# Notebook: redesigning a three-helix minibinder against a sigma factor

The target was a Sigma-70 family RNA polymerase sigma factor from Microbacteriaceae; the sequence used may be only one domain of it. Sigma factors guide bacterial RNA polymerase to promoters.

Target sequence: MIGNEPAMDALMRVDTDVETFIRLIADEVLAYFARRVTPHEDAADCLSETLLVLWRRRDNLPQADAERRAWSFGVAHNVLAAHRRNGVRRLALTGRLRDELRVWPIAPESSDDAAITALASLSARDQELVTLVVWEGLSIAEAGSIIGIRPEAARARYSRARRNLRTRLSRDIRS

Starting binder, 68 residues: EEELREAFYKIKKRNIAKIKKQFDDEESIEFLAKLFSENFPKLIEIIIEFYFKKPSEEDKKLIKFIFD

Folding the sequences together gives this model.
């Protein structure tokens, strides 16, 4: 079977499949950074870096769709973490402006924003664990793997985070 | 809004230069350049909508998660 064309055709079909995947996941990665990164030009850089990594590694992506997706968000998370390390250094130089851009809208106009506000009471790792599951739709085990914790620890932290948010949100809404 | 578009134009040019530094083959350069060209306007629109509209959908998902 080898020949030059059959193997090339199969690789071209795989490359087309991977191209389709990267094009589709780009929308989700874009939303991931739009939710988490300020200022907005930094979100564009994060998106671009993530897509470059995915393309560079395109021949080595996991084959199962769910694993590819989770792996892609793992790349996005690493890019976000690197950005935040660099942003800390830049904060020392441009601190006040950066803080204003990282803050959620000045005041929630409705109780619908109260949950996002309550999220700030969690550690950064617990925030990422919860939002990867709730916003990006990953399993708890997948989100745990991305942030570097074992599945059982991820489930325990997720459950505790949910309880903490429920308690805080109930108190803040009902006084 | 014009400030956002001007900033993204500079970022787009910077990232196209990054592509050309990392990849020599025309297929990679064309794919990534097209991908960025398609996605940067979408990002601008989402950011503009975020600033002029409440991010209530994400909050609704969190509320559902918390009270389910």
């Amino acid at each position: 079977m080898i020949g030059n064309e059959p193997a090339m055709d199969a690789l071209m079909r795989v490359d087309t499949d991977v191209e389709t995947f990267i094009r589709l996941i780009a929308d989700e990665v874009l939303a991931y950074f739009a939710r988490r990164v300020t200022p907005h030009e930094d979100a564009a850089d994060c998106l671009s870096e993530t897509l470059l990594v995915l393309w560079r590694r395109r021949d080595n992506l996991p084959q199962a769709d769910a694993e590819r997706r989770a792996w892609s968000f793992g790349v996005a998370h690493n890019v976000l973490a690197a950005h935040r390390r660099n942003g800390v250094r830049r904060l020392a130089l441009t601190g006040r402006l950066r803080d204003e851009l990282r803050v959620w809208p000045i005041a929630p106009e409705s109780s619908d924003d109260a949950a996002i506000t309550a999220l700030a009471s969690l550690s950064a790792r617990d925030q990422e664990l919860v939002t990867l599951v709730v916003w990006e739709g990953l399993s708890i085990a997948e989100a745990g793997s991305i942030i570097g914790i074992r599945p059982e620890a991820a489930r325990a932290r997720y459950s505790r985070a949910r309880r903490n948010l429920r308690t805080r949100l109930s108190r803040d809404i009902r006084s | 809004e014009e400030e956002l578009r001007e900033a993204f134009y500079k970022i787009k040019k910077r990232n196209i230069a990054k592509i050309k530094k990392q990849f020599d083959d025309e297929e990679s350069i064309e794919f990534l350049a097209k991908l960025f060209s398609e996605n940067f306007p979408k990002l601008i629109e989402i950011i503009i909508e975020f600033y002029f509209k409440k991010p209530s959908e994400e909050d609704k998902k969190l509320i559902k998660f918390i009270f389910d």

Nothing here was made or tested in a laboratory: structures and binding effects alike are computed predictions.

The modelled site was a largely helical surface of mixed character. One part was nonpolar, with the target's Leu51, Leu52 and Trp55. Beside it lay an acidic patch of Glu41, Asp42 and Asp45. Farther along were Ala115, Ile116, Val130, Val134 and Trp135, with the basic residues Arg35 and Arg162 nearby. The binder's helix 1 ran near the acidic patch, helix 2 crossed the middle, and helix 3 covered the far nonpolar part.

Each step below was judged against the parent sequence, meaning the best design up to that point.

## Step 1: N39Q

This helix 2 mutation came out ahead in the prediction. Asn39 had made only glancing contact with the target's Ala26, Asp27, Leu30 and Leu47. Gln39 sat firmly against Ala26 and Leu47 and hydrogen-bonded to Asp27. The likely reason is length: glutamine keeps the amide but extends it farther. N39Q was carried forward into the parent sequence.

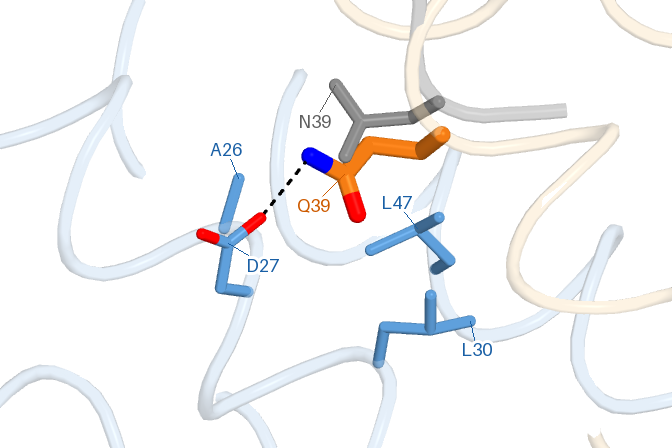
N39Q in close-up, with the old side chain in gray, the new one in orange, and the target's Ala26, Asp27, Leu30 and Leu47 in blue. These views use one predicted model apiece and draw its polar contacts as dashes; some don't hold up in repeat predictions, and the text doesn't count them.

## Step 2: L32I, F36N, F40Y and F65H

Together these were computed to be strongly unfavorable, and the parent sequence stayed. In it, Leu32 touched the target's Trp55, Phe36 touched Ser48, Phe40 touched Ala44, and Phe65 lay against Val130, Val134, Tyr158 and Arg162. The model found no dependable placement for the variant, so its new contacts cannot be read. Added polarity at formerly nonpolar positions may have contributed, but the four effects cannot be separated.

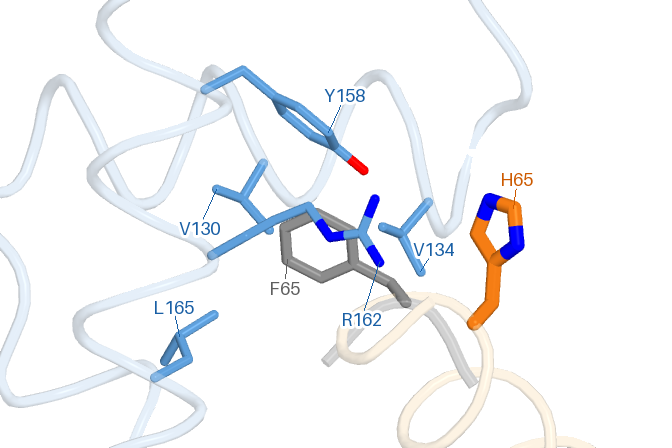
F65H in close-up, with the target's Val130, Val134, Tyr158, Arg162 and Leu165.

## Step 3: F23D and L32A

The pair came out behind in the prediction and was dropped. Phe23, in the loop after helix 1, had rested on the target's Leu52, Trp55 and Arg56; Asp23 held no steady contact. In helix 2, residue 32 exchanged its contact with Trp55 for one with Leu52. Losing nonpolar surface beside Trp55 is a plausible reason, though the pair does not show which mutation mattered more.

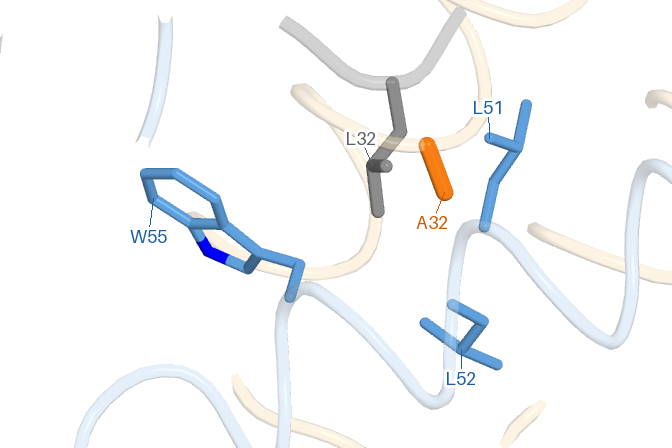
L32A in close-up, with the target's Leu51, Leu52 and Trp55.

## Step 4: K18I and D68Q

This pair was expected to hurt, and the parent sequence was kept. Lys18 in helix 1 had lain loosely near the target's Glu49 and Leu52; Ile18 stayed near Leu52 only. At the C-terminal end, the backbone hydrogen bond from Asp68 to Arg162 gave way to a slight contact by Gln68. Each mutation removed a charge opposite to that of a target neighbor, which may have counted against the pair.

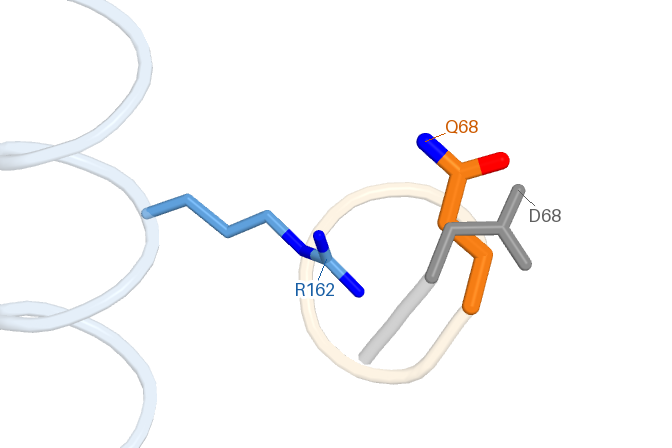
D68Q in close-up, with the target's Arg162.

## Step 5: E3M

The prediction hardly moved, and Glu3 was retained. Near the start of helix 1, Glu3 had only brushed the target's Arg96, and Met3 made no lasting contact. A position so lightly engaged probably had little to lose. The backbone hydrogen bond from the binder's Ile66 to Arg166 also disappeared, without a clear effect on the outcome.

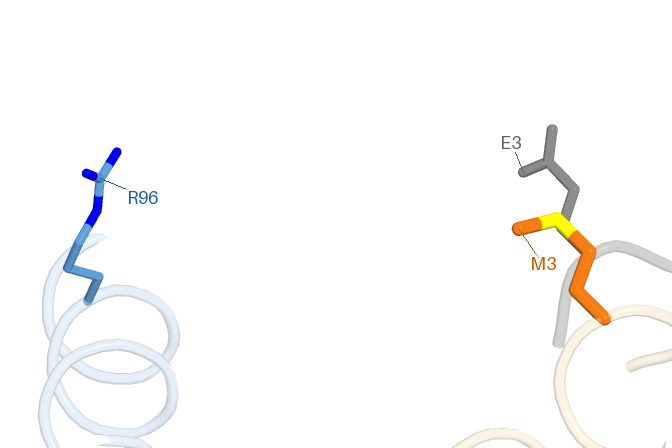
E3M in close-up, with the target's Arg96.

## Step 6: F23W

This single mutation was computed to be unfavorable, so Phe23 stayed. The binder shifted on the target, and Trp23 lost the contacts Phe23 had made with Leu52, Trp55 and Arg56. Asp24 gained salt bridges with the target's Arg56 and Arg89, but helix 1 lost its contacts from Ile11, Arg14 and Asn15 to the acidic patch. The larger tryptophan may not have fitted the space phenylalanine used.

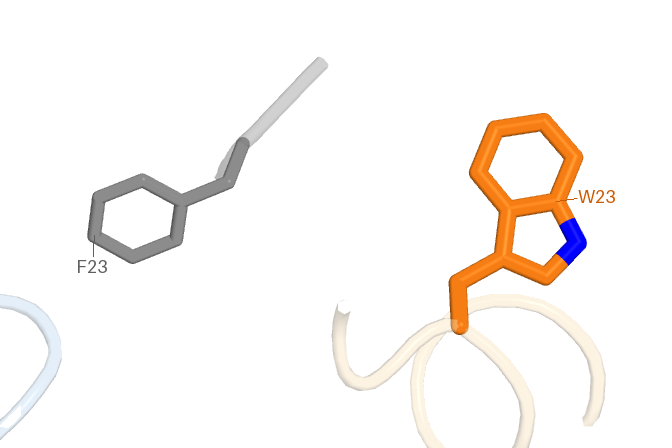
F23W in close-up, with the old binder laid onto the new pose and no target residue near enough to be drawn.

## Step 7: E27Y and L43I

These two helix 2 mutations were expected to hurt badly, and neither was kept. Glu27 had sat near the target's like-charged Glu19, while Leu43 rested on Leu30, Ala43 and Ala44. The variant had no reliable modelled placement. L43I changes the shape of a nonpolar side chain and E27Y removes a charge, but the contacts do not explain so large a drop.

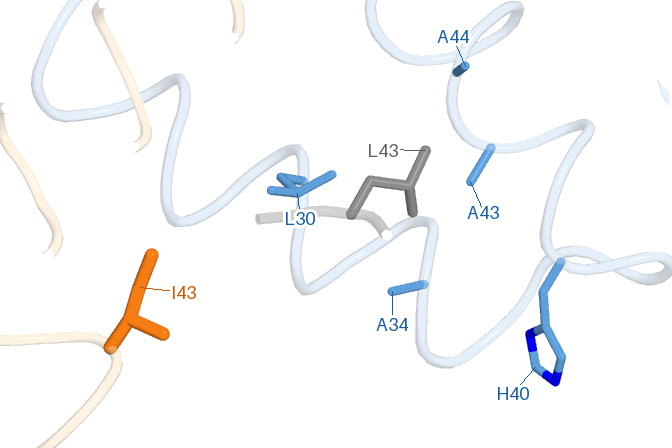
L43I in close-up, with the variant laid onto the earlier design's pose and the target's Leu30, Ala34, His40, Ala43 and Ala44.

## Step 8: L35Q

Alone, this mutation came out far behind in the prediction, and Leu35 was kept. Near the middle of helix 2, Leu35 had touched the target's Arg23, Ala26 and Leu51. With Gln35, the model no longer gave a trustworthy placement. The likely reason is polarity: glutamine suits nonpolar neighbors such as Ala26 and Leu51 less well than leucine does.

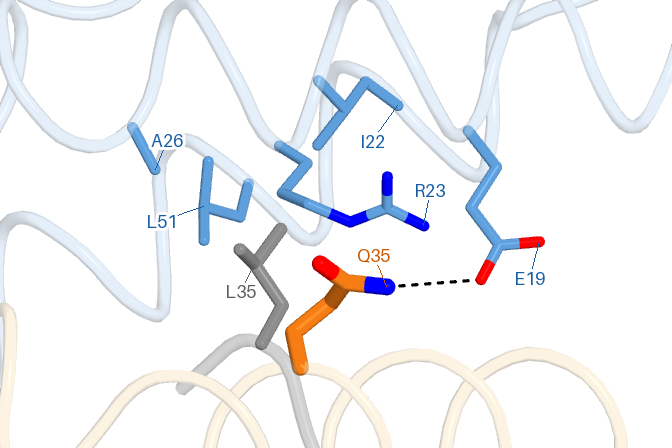
L35Q in close-up, with the target's Glu19, Ile22, Arg23, Ala26 and Leu51.

## Step 9: Q22W, L32F, I46L and F65M

The set was computed to be unfavorable, leaving the parent sequence as it was. Trp22 gave up Gln22's hydrogen bond to the target's Arg56 but lay against Leu52 and Arg56. Phe32 reached Leu51 and Leu52 as well as Trp55, and Leu46 added Leu30 to the existing contact with Ala34. Met65 lost Val130 but kept its other neighbors. With several local contacts gained, the contacts do not clearly explain the result.

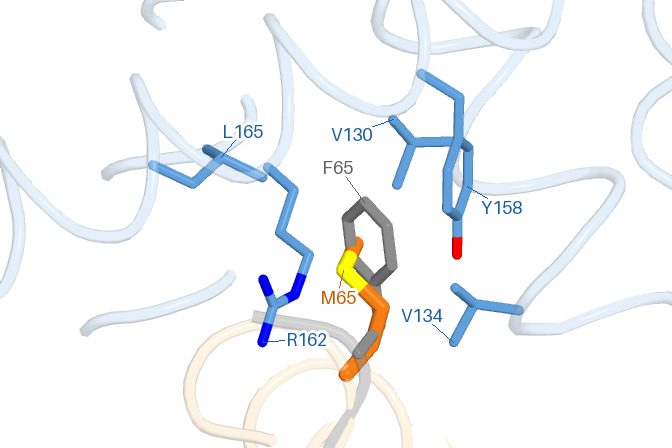
F65M in close-up, with the target's Val130, Val134, Tyr158, Arg162 and Leu165.

## Step 10: F40K and E58A

The prediction went against this pair, which was set aside. In helix 2, Lys40 left the target's Ala44 and formed a salt bridge with Glu100, close to the like-charged Arg96. In helix 3, Ala58 kept the backbone hydrogen bond to Trp135 but lost Glu58's salt bridge with Arg35. That lost charge pairing may have contributed. The binder also shifted, costing helix 1 contacts with Glu41 and Asp45, so neither mutation can be blamed alone.

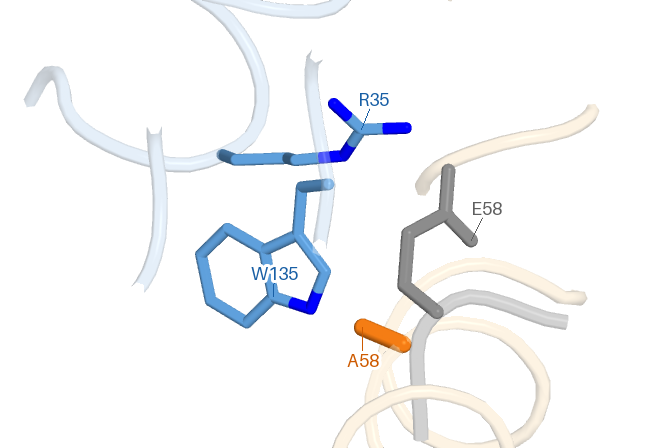
E58A in close-up, with the target's Arg35 and Trp135.

## Step 11: N15Q and L35K

Together these were expected to hurt severely, and the parent sequence remained. Asn15 in helix 1 had hydrogen-bonded to the target's Asp45 and Ser48, and Leu35 had covered Arg23, Ala26 and Leu51. No dependable placement emerged for the variant. Lys35 would bring positive charge toward Arg23 and its nonpolar neighbors, a plausible source of trouble, while the part played by N15Q stays unknown.

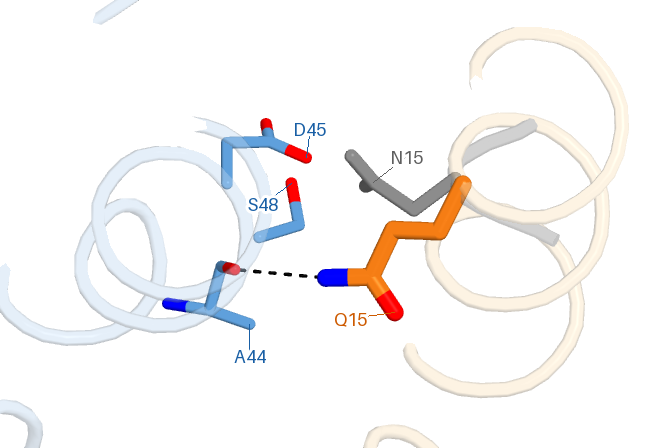
N15Q in close-up, with the target's Ala44, Asp45 and Ser48.

## Step 12: L32A

Tried alone, this mutation fell far behind in the prediction, and Leu32 stayed. Leu32 had rested on the target's Trp55, whereas Ala32 only grazed Leu52. The smaller side chain probably offered too little nonpolar surface. The contacts do not explain why L32A fared even worse here than alongside F23D in step 3.

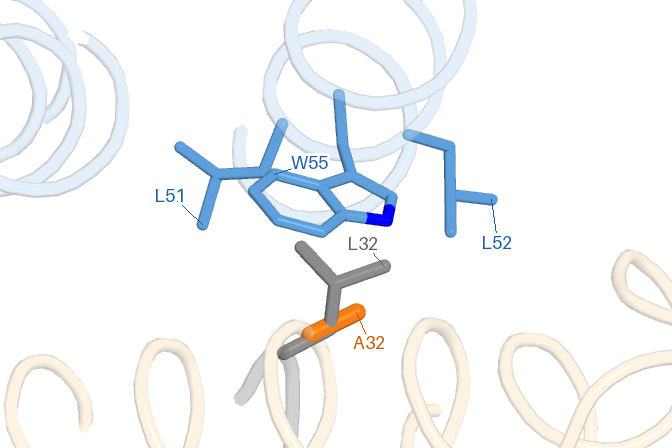
L32A, tested alone, in close-up with the target's Leu51, Leu52 and Trp55.

## Step 13: F40W

This mutation came out behind in the prediction, so Phe40 was retained. Trp40 still touched the target's Ala44, but contacts elsewhere were lost: Asn15 with Asp45 and Ser48, and Leu35 with Ala26. The extra bulk of tryptophan may have disturbed the surrounding fit, even though its own contact survived.

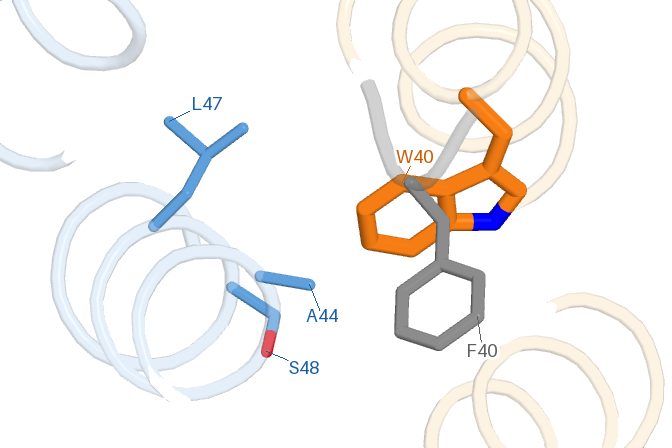
F40W in close-up, with the target's Ala44, Leu47 and Ser48.

## Step 14: N15D, F31H, F65L and I66Y

The combination was computed to be strongly unfavorable and was not adopted. In the parent sequence, Asn15 hydrogen-bonded to the target's Asp45 and Ser48, while Phe31 lay against Glu19, Ile22, Arg23 and Trp55. Phe65 and Ile66 covered nonpolar and basic residues beneath helix 3. The variant's placement was unreliable. Asp15 would set negative charge beside Asp45, one possible reason, but the four mutations cannot be told apart.

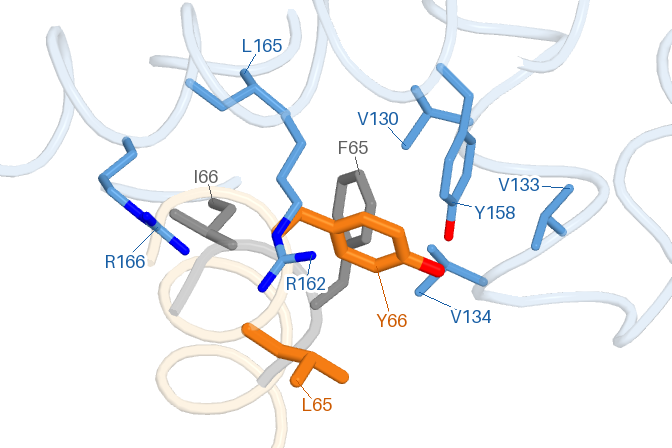
I66Y and F65L in close-up, with the variant laid onto the earlier design's pose and the target's Val130, Val133, Val134, Tyr158, Arg162, Leu165 and Arg166.

## Step 15: L62K and I66N

This helix 3 pair came out ahead in the prediction. The binder shifted: residue 62 exchanged nonpolar contacts with the target's Ala115, Ile116 and Leu119 for a backbone hydrogen bond to Trp135. Residue 66 left Leu165, Arg166 and Leu169 and made a backbone hydrogen bond to Arg162. Glu58 lost its contacts with Arg35 and Trp135, while Leu32 gained Leu52. These changes do not explain the gain. Both mutations joined N39Q in the parent sequence.

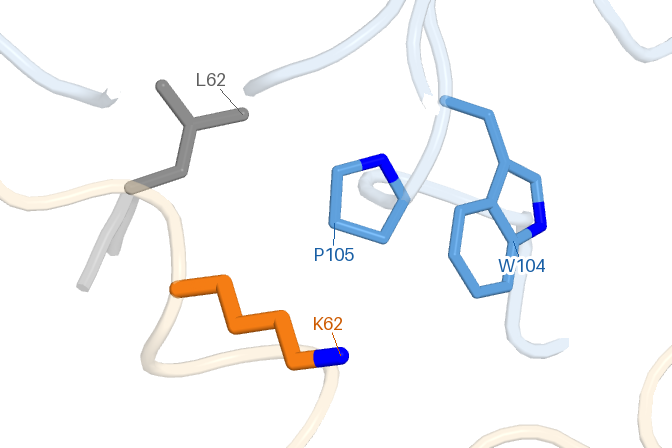
L62K in close-up, with the old binder laid onto the new pose and the target's Trp104 and Pro105.

## Step 16: I46R and D68L

The pair was expected to hurt, and it was not carried forward. Arg46 in helix 2 extended its predecessor's contact with the target's Ala34 to Leu30 and Ala31, though it also neared the like-charged Arg35. Leu68 lost Asp68's backbone hydrogen bond to Arg162 and met Leu169 and Ser170 instead. As in step 4, removing a negative charge near Arg162 may have been costly, but the pair leaves this open.

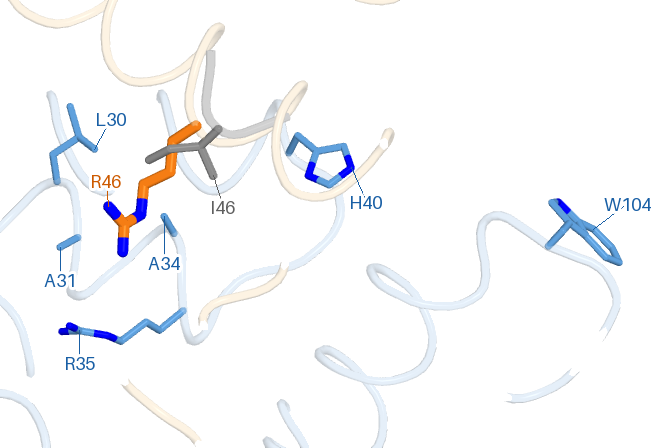
I46R in close-up, with the target's Leu30, Ala31, Ala34, Arg35, His40 and Trp104.

## Step 17: I11R, I46R, K53N and K54N

Together these were computed to be favorable. In helix 1, Ile11 had touched only the target's Glu41; Arg11 also reached Asp42, Ala44 and Asp45, with salt bridges to both aspartates. Arg46 made the same contacts as in step 16. In the loop before helix 3, Asn53 had no steady contact and Asn54 only skimmed Ile106. Positive charge meeting the acidic patch is a likely contributor, though not an isolated one. All four mutations entered the parent sequence.

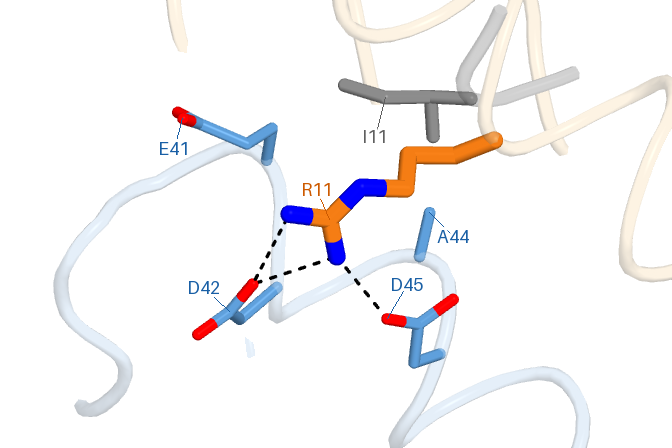
I11R in close-up, with the target's Glu41, Asp42, Ala44 and Asp45.

## Step 18: L35Q and I63V

This pair came out far behind in the prediction, and the parent sequence stood. Leu35 had contacted the target's Arg23 and Leu51, and Ile63 in helix 3 had contacted Ala115, Val134 and Trp135. The variant lacked a dependable placement. Polarity at position 35 again offers a likely reason, since L35Q alone fared similarly in step 8; the effect of I63V remains unknown.

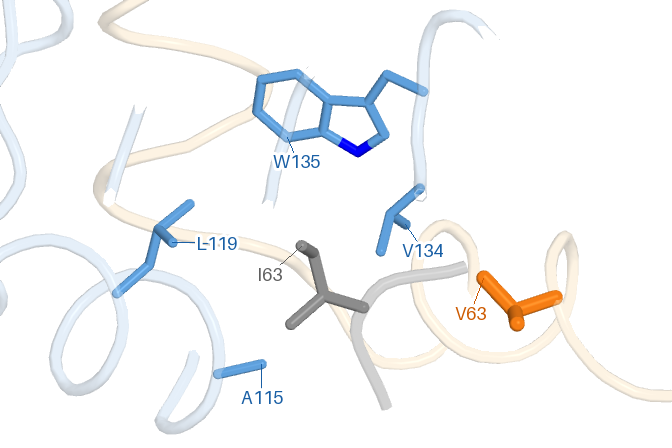
I63V in close-up, with the variant laid onto the earlier design's pose and the target's Ala115, Leu119, Val134 and Trp135.

## The resulting design

The best design overall was the one from step 17, carrying N39Q, L62K, I66N, I11R, I46R, K53N and K54N. It was predicted to be far better than the starting binder.

Final sequence: EEELREAFYKRKKRNIAKIKKQFDDEESIEFLAKLFSEQFPKLIERIIEFYFNNPSEEDKKKIKFNFD

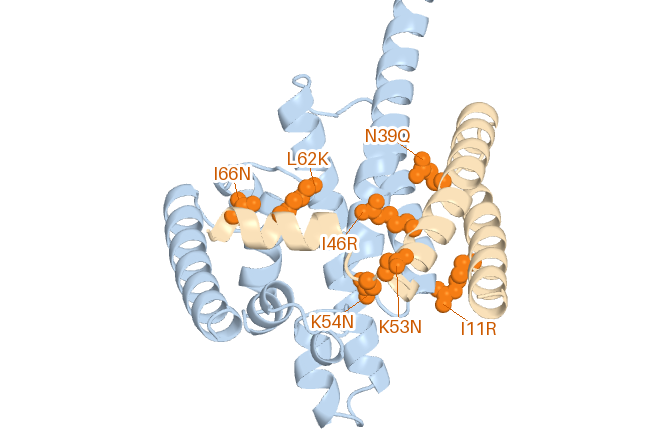
The whole final complex, with the target in pale blue, the binder in pale orange, and the side chains that differ from the start as orange spheres.

## What this target wants from a binder

The predictions favor a nonpolar center on helix 2 and the loop before it. Leucine at 35 has the clearest support, since glutamine alone was strongly unfavorable there. Position 32 needs more nonpolar bulk than alanine offers beside the target's Trp55. Phenylalanine is favored over tryptophan at 23 and 40: extra aromatic size did not help at either.

Around that center, charge and polarity should match the target. Glutamine at 39 suits Asp27, a result seen in isolation. Arginine at 11 suits the acidic patch of Glu41, Asp42 and Asp45, though its benefit came with other mutations. Arginine at 46 was tolerated in the best design despite nearby Arg35, but its own effect is unresolved.

Helix 3 is less settled. Lysine at 62 and asparagine at 66 were favorable as a pair, while Phe65 and Ile63 kept their nonpolar contacts in the final model. Changes at 65 appeared only in unfavorable groups, so keeping phenylalanine is the cautious choice. The same caution applies to Asp68 near Arg162 and to Asn15 near Asp45.

The clearest things to avoid are a polar side chain at 35, a shrunken one at 32, and an oversized one at 23 or 40. Positions with little contact, such as 3, appear to offer little either way.